Interviewer: A tryptophan near the N terminus stands out in this site, with helices and acidic loops around it. The target is a Planctomycetota protein containing a co-chaperone DjlA N-terminal domain.

Target sequence: MANWRKLTIATLLADGKIDDDEIRALRKELWEDGQIDREEVNFLIELRNSAQKKAKAKKKEVNPKFTELFFKAIQENVLKDGKIDAAEAGWLREMLFADGKIDEDEKKFLLKLKKSAKATSPQFENLYEDCMSKGRSKKK

Starting minibinder, 76 residues: QESFESLFEQMARLRKIAAKPSGTREIVQQIDRFPQAIKSAHDSADRSDLRFLRKLMRIILRIVRRAIRKQRRAAQ

This is the structural model for those sequences.
Amino acid sequence: MANWRKLTIATLLADGKIDDDEIRALRKELWEDGQIDREEVNFLIELRNSAQKKAKAKKKEVNPKFTELFFKAIQENVLKDGKIDAAEAGWLREMLFADGKIDEDEKKFLLKLKKSAKATSPQFENLYEDCMSKGRSKKK
Amino acid sequence: QESFESLFEQMARLRKIAAKPSGTREIVQQIDRFPQAIKSAHDSADRSDLRFLRKLMRIILRIVRRAIRKQRRAAQ
Repeated sequence: MANWRKLTIATLLADGKIDDDEIRALRKELWEDGQIDREEVNFLIELRNSAQKKAKAKKKEVNPKFTELFFKAIQENVLKDGKIDAAEAGWLREMLFADGKIDEDEKKFLLKLKKSAKATSPQFENLYEDCMSKGRSKKK
Repeated sequence: QESFESLFEQMARLRKIAAKPSGTREIVQQIDRFPQAIKSAHDSADRSDLRFLRKLMRIILRIVRRAIRKQRRAAQ
């Protein structure tokens, strides 16, 4: 699977960016069965990391339609049962917010996630408070 | 659901189409990389990952088909 994920990412980023046609392909195929699982979210995290690296090298931003699709996928996966338990909060901290630095898009995502959850956990509330009250920007 | 054999056949057909028009070198290079890498990834995948593998193959096929259509329009 790792070689296959790398091939797909290289194909999507062949010209150094993810265009609108590629975003439509991602949306159609990843949500084909009506939901998105953790394996697909992990693929999107890897893809986003690669896209951000290439955009930074060219002093450009990642396509905002891809950023929208990315956070939609994370939210749907995390809120599959409507709750953000300690395990999900740990995963979010480790995979997205490891150093406590977040940008404005990530702040908006966390706010939307908290508002959409039926129940959270102390671990999520600590993550949320750390990210929102400290307000650090990601390194550019 | 499309079988992996069907997906491999579609990839091979796109390679033949992309090899015919002059000036489609970039697309042919992408297609030439896919059959071997796809087979290697498929042979290494466990059964729990085969559904996700099919989704990734379909993403690649959609991207390659669009690239071929764009190259054909640019060549006219």

How do the two fit together?

Designer: These structures and binding effects all come from models, so none is an experimental finding. The binder's second and third helices surround that tryptophan, target W4. Along the third, binder F52, L56, I59, I60 and I63 supply hydrophobic contacts, while R51, K55, R58, R66 and K70 form salt bridges with the target's acidic residues. Every substitution is in the binder, and each candidate is compared with its parent, the best design so far.

Interviewer: What happens with F34I and A41D?

Designer: The pair is predicted to be tolerated, with no real gain, so the parent stays. In the second helix, I34 keeps the phenylalanine's contact with target L7 and adds W4. Where alanine only touches W4, D41 hydrogen-bonds to the backbone of target M1, N3 and W4. Added hydrogen bonds need not improve a design.

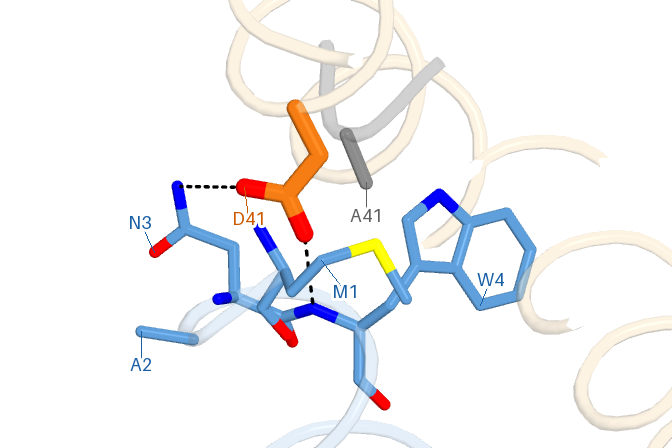
A41D beside target M1, N3 and W4, with the old side chain gray, the new one orange and target residues blue. Only one of the repeated predictions is pictured each time, with dashes for its possible hydrogen bonds; the text goes by what most predictions agree on, which may be fewer bonds.

Interviewer: And S48R with I63T?

Designer: This candidate ranks better and becomes the parent. Both sit in the third helix. S48 has no lasting contact, while arginine grazes target E39, plausibly suiting the acidic surroundings. The smaller T63 still meets target T11 and E22 but gives up L12, which binder I59 picks up. Neither substitution can be credited alone.

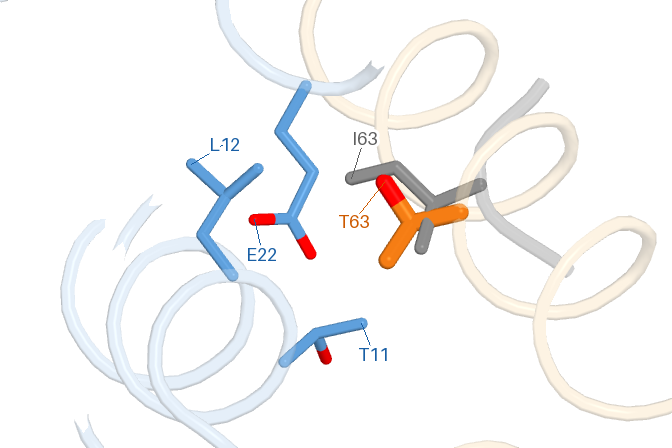
I63T with target T11, L12 and E22.

Interviewer: How about T24D and Q30I?

Designer: The ranking is essentially unchanged, and neither is kept. Binder position 24 lies in a loop and makes no consistent contact either way. In the second helix, replacing glutamine with isoleucine trades target L7 for T11.

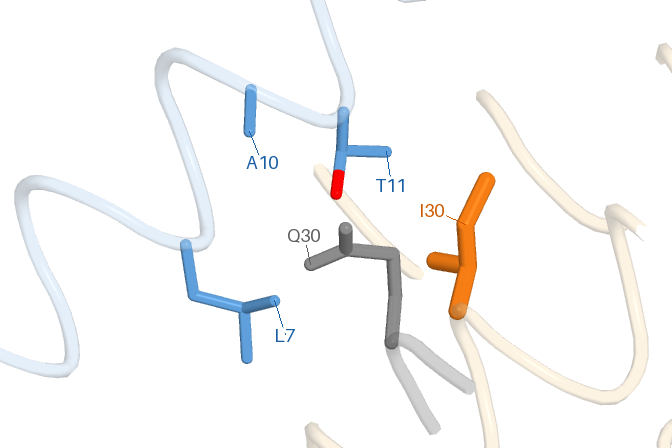
Q30I near target L7, A10 and T11.

Interviewer: What do K55E and R62V do?

Designer: They are predicted to weaken binding greatly, and are dropped. Binder K55 bridges target D33 and E40; glutamate loses those bridges and puts negative charge near target E32 and E40. V62 removes a like-charge approach to target R24 and touches D21 and A25. The charge reversal is the likelier culprit, though it is not isolated.

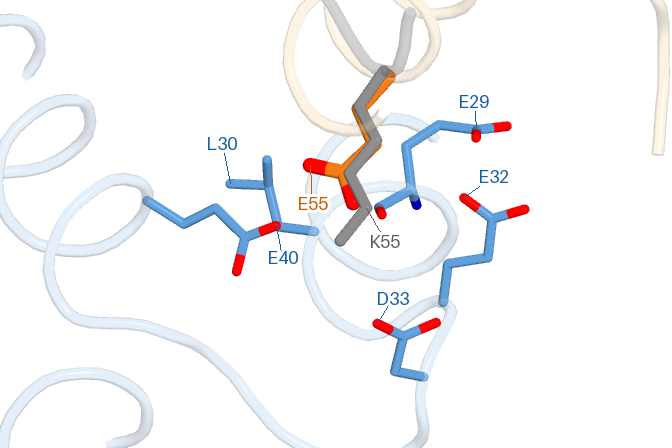
K55E among target E29, E32, D33 and E40.

Interviewer: Next, F34T and I59M?

Designer: That candidate is expected to be a weaker binder, so the parent stands. The small, polar T34 retains target W4 but loses L7. Midway along the third helix, I59 touches target T8, L12 and E29, whereas flexible methionine meets L26 and E29. Poorer hydrophobic packing at either position could be responsible.

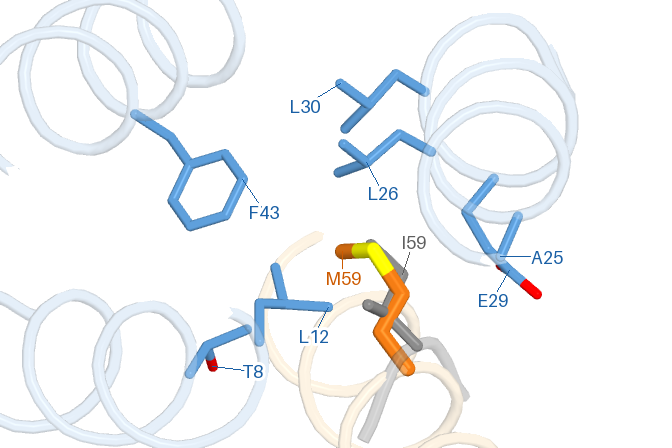
I59M with target T8, L12, L26 and E29.

Interviewer: What about I60V with R66K?

Designer: Both together are predicted to be tolerated, without displacing the parent. Shortening binder I60 shifts its contacts from target L7 and T8 to T8 and T11. K66 preserves the arginine's salt bridge to target D21 and adds D19. Each substitution conserves the chemistry, which may explain the level result.

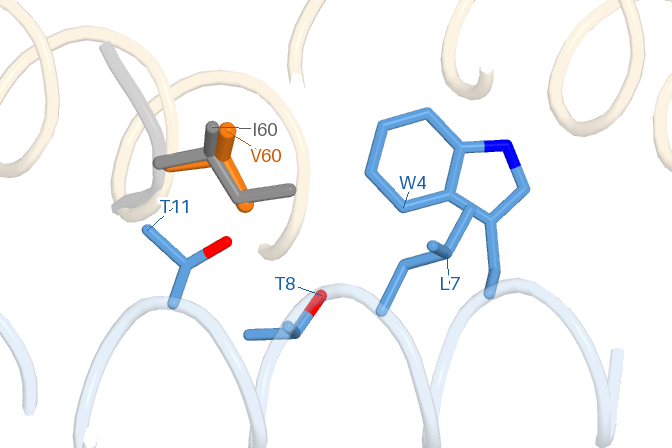
I60V beside target L7, T8 and T11.

Interviewer: And A37I plus D49I?

Designer: The pair ranks worse and is discarded. Binder position 37 touches target W4 as either alanine or isoleucine. Early in the third helix, I49 gives up target M1 and rests against E39, removing the aspartate's like-charge pairing. A nonpolar group beside a carboxylate, or crowding at W4, might cost something, but the contacts give no clear answer.

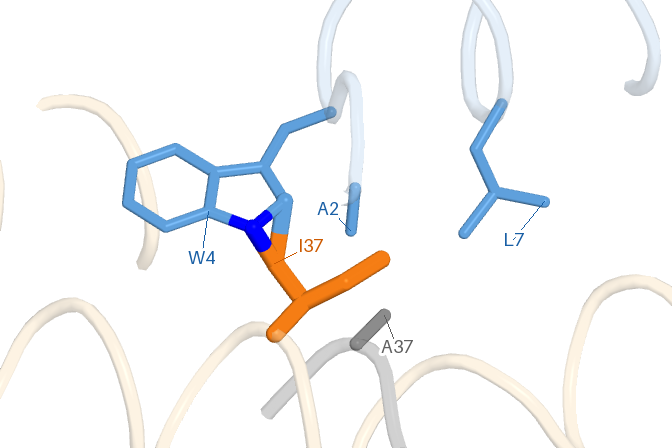
A37I with target A2, W4 and L7.

Interviewer: How do A41L and R51E fare?

Designer: The prediction is neutral, and the parent is retained. L41 swaps a faint contact with target W4 for one with M1. In this parent, binder R51 only brushes target D33, and glutamate has no consistent partner. Perhaps the charge reversal passes because so little is engaged there.

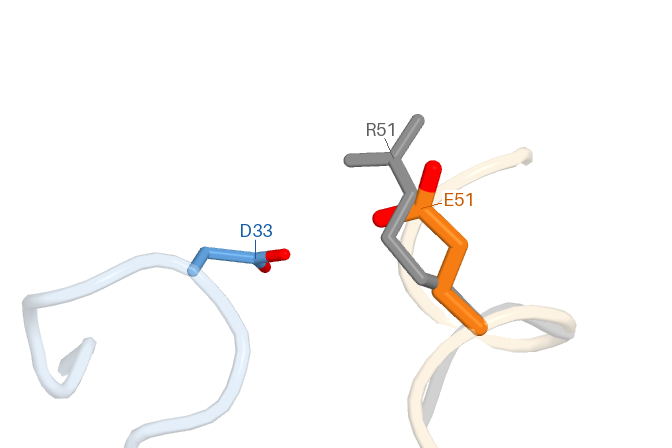
R51E near target D33.

Interviewer: What about Q30I, I38V, D49T and T63V together?

Designer: The set is predicted to be advantageous, and it all carries forward. Binder I30 again trades target L7 for T11, and V38 loosens its contact with W4. V63 lightly touches target L12 and E22, where threonine meets T11 and E22. T49 leaves target M1 for W4 and hydrogen-bonds to E39. Replacing a repelling carboxylate with a hydrogen-bond donor is an attractive explanation, although the credit is shared.

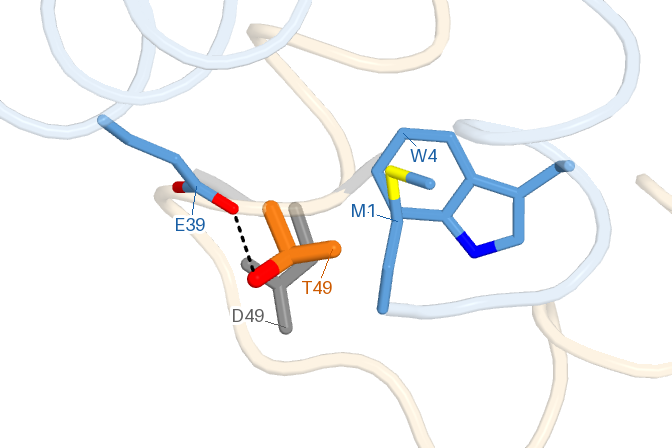
D49T with target M1, W4 and E39.

Interviewer: Then A37M, R48Y, I59Y and V63M?

Designer: This candidate ranks far worse and is set aside. Binder M37 still touches target W4, and Y48 exchanges a glancing contact with E39 for D37. In the parent, I59 sits against target A25, L26, E29 and L30; tyrosine gains L12 but loses L30. M63 meets only target E22. Binder T49 also loses its hydrogen bond, and I60 leaves target T8 and T11, suggesting that the added bulk unseats the helix.

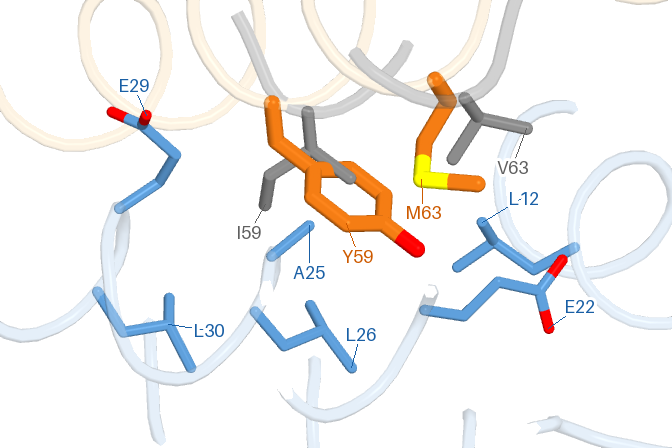
I59Y and V63M among target L12, E22, A25, L26, E29 and L30.

Interviewer: What is predicted for I59H and R66Y?

Designer: They are predicted to be severely damaging, so the parent stays. The complex has no reliable arrangement from which to read new contacts. Histidine puts a polar ring where isoleucine meets target L26 and L30, and tyrosine cannot form the salt bridge to target D21. Either might contribute.

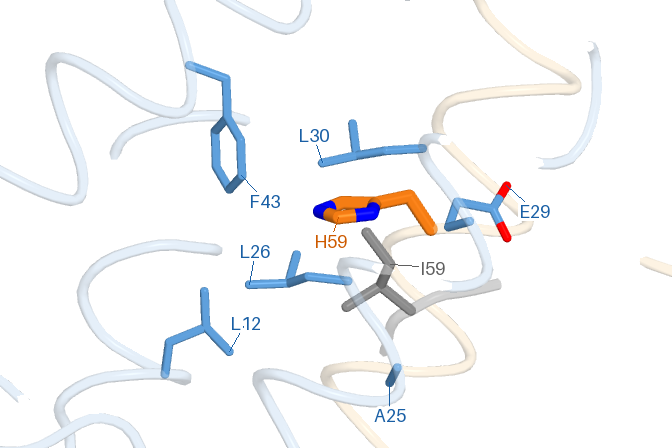
I59H with target A25, L26, E29 and L30.

Interviewer: And K55P with R58H?

Designer: A much weaker binder is expected, and neither is adopted. Again the binder cannot be placed with confidence. Proline removes the lysine that bridges target D33 and E40 and hydrogen-bonds to the backbone of L30, and it probably disrupts the third helix too. Histidine shortens the side chain lying against target E29.

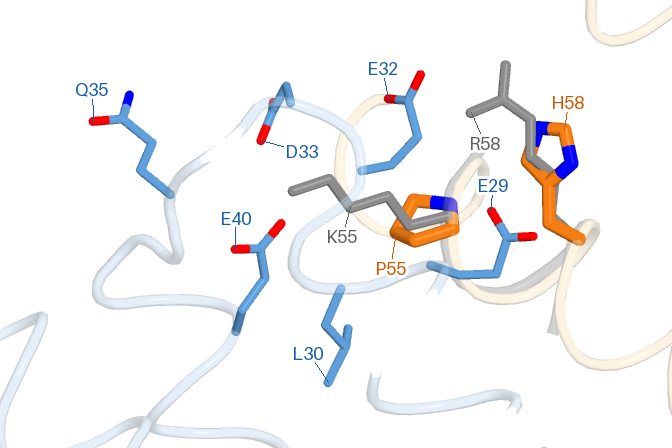
K55P and R58H, laid onto the parent's pose, near target E29, L30, D33 and E40.

Interviewer: How about A37D, R58Y, V63I and R66F?

Designer: Together they rank far below the parent, which remains. Binder D37 still touches target W4, now setting a charge against its ring. Y58 stays against target E29, and I63 meets L12 and E22 more fully. F66 touches target D21 without the salt bridge. Elsewhere, binder F52 loses W4, I59 loses A25 and I60 loses T11. The interface seems to loosen, with no single cause identifiable.

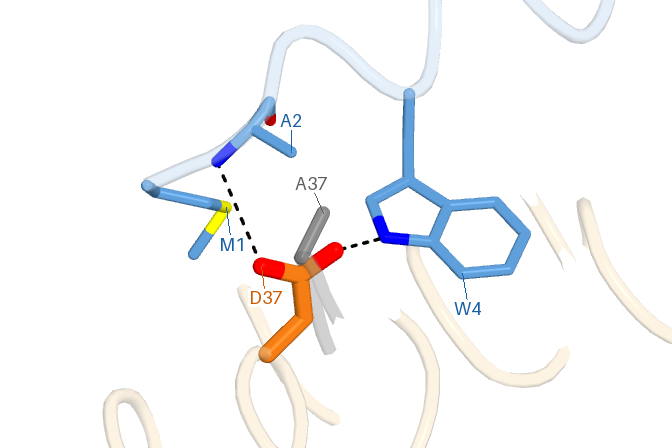
A37D with target M1, A2 and W4, with the old binder laid onto the new pose.

Interviewer: What of I59R, I60N, V63K and R66K?

Designer: Predicted binding weakens sharply, and the candidate is dropped. No dependable pose emerges. R66K is part of an earlier tolerated pair, so suspicion falls on the others, which put charged or polar groups where nonpolar ones face target T8, T11, L12, L26 and L30. Even an acidic target probably penalizes positive charge on such a surface.

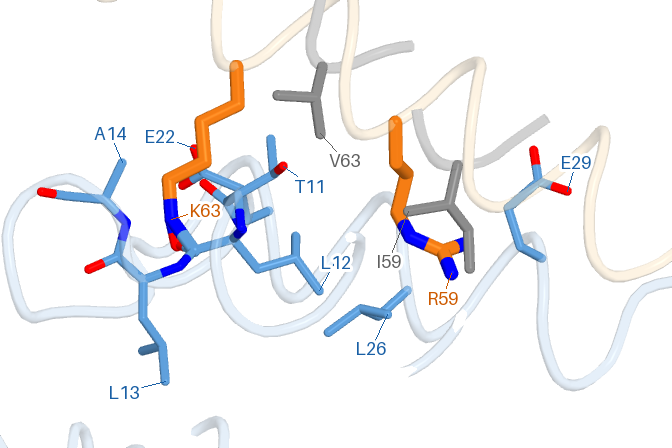
I59R and V63K near target L12, E22, L26 and E29.

Interviewer: And F52Y with I60M?

Designer: These are predicted to be damaging and are not kept. Binder Y52 has the phenylalanine's neighbors, target W4, E39, E40 and F43, and M60 still meets T8 and T11. Binder K70 loses a salt bridge to target D21, while R66 gains one to D19. The contacts hardly explain the decline.

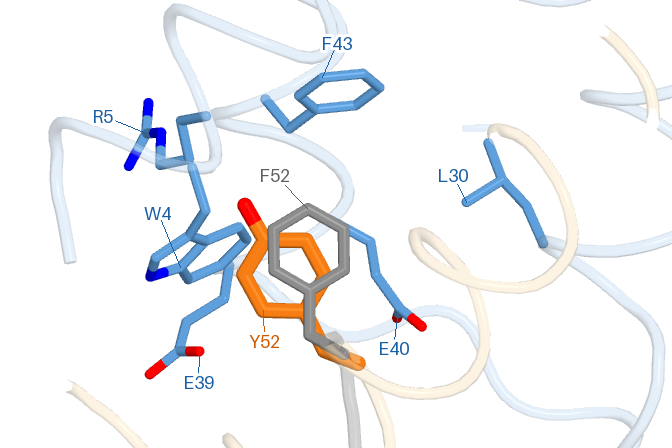
F52Y among target W4, E39, E40 and F43.

Interviewer: What happens with L56I and R66Y?

Designer: This candidate is expected to be a stronger binder and takes over as parent. Binder I56 touches the same target residues as leucine, W4, T8 and F43, so any benefit may come from shape. Y66 lies against target D21, losing both the salt bridge and the like-charge approach to R24. Since R66Y is acceptable here, I59H looks the likelier cause of that earlier pair's collapse.

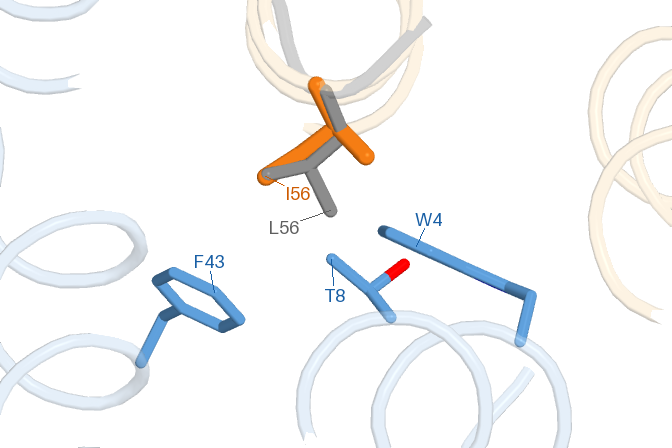
L56I with target W4, T8 and F43.

Interviewer: What about R33A and Y66R?

Designer: They rank better, giving a new parent. In the second helix, A33 keeps the arginine's contact with target W4 and loses L7, while neighboring binder F34 gains W4. Restored R66 bridges target D19 and D21. Less bulk beside the tryptophan, renewed charge pairing, or both could account for the gain.

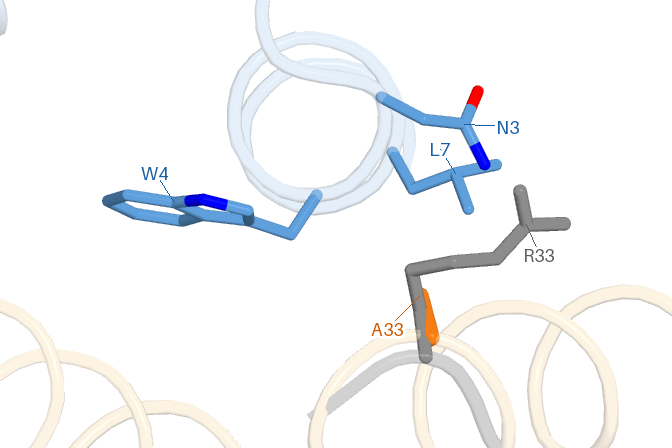
R33A near target N3, W4 and L7.

Interviewer: And I27L with I56L?

Designer: The pair is predicted to weaken binding, so the parent holds. Binder position 27 has no consistent target contact either way. L56 still meets target W4, T8 and F43, but binder A33 loses W4 and I60 loses T11. Alongside the earlier gain involving L56I, this suggests that isoleucine's branching fits better, though neither comparison isolates it.

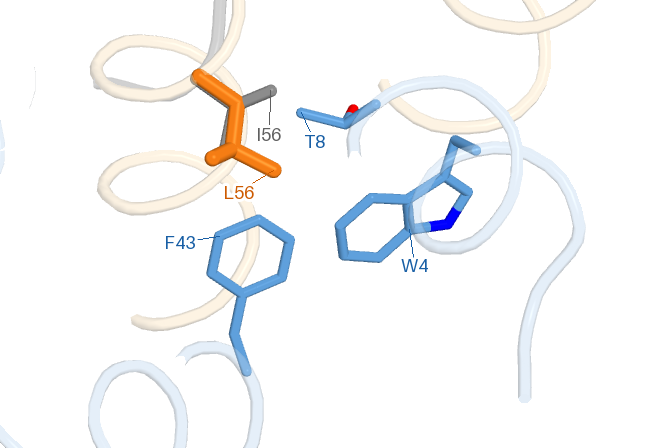
I56L beside target W4, T8 and F43.

Interviewer: Which design is best overall?

Designer: The parent carrying Q30I, R33A, I38V, S48R, D49T, L56I and I63V, with R66 restored. It ranks far better than the start, and its interface is predicted confidently.

Final sequence: QESFESLFEQMARLRKIAAKPSGTREIVQIIDAFPQAVKSAHDSADRRTLRFLRKIMRIILRVVRRAIRKQRRAAQ

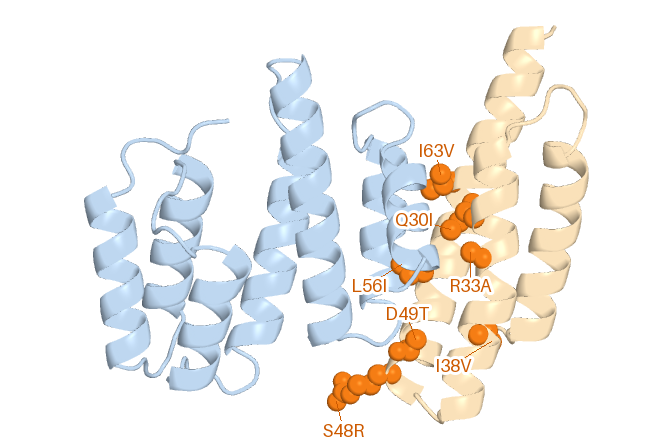
The whole final complex, with the target pale blue, the binder pale orange and side chains that differ from the start as orange spheres.

Interviewer: So what does this target want from a binder?

Designer: The predictions favor a nonpolar center with positive charge at its edges, bearing in mind that substitutions always come in groups. Around target W4, they favor small binder residues at 33 and 37, with hydrophobic F34, F52, L53 and I56. Binder I59 suits target A25, L26 and L30, while isoleucine or valine at 60 covers T8 and T11, and 63 does well staying compact.

At the edges, binder K55 pairs with target D33 and E40, T49 hydrogen-bonds to E39, and R48 reaches D37. Arginine or lysine at binder 66 suits target D19 and D21, though that charge appears dispensable, as does the one at 51. The predictions argue against glutamate or proline at binder 55, bulky or polar replacements at 59, and charging the nonpolar face of the third helix.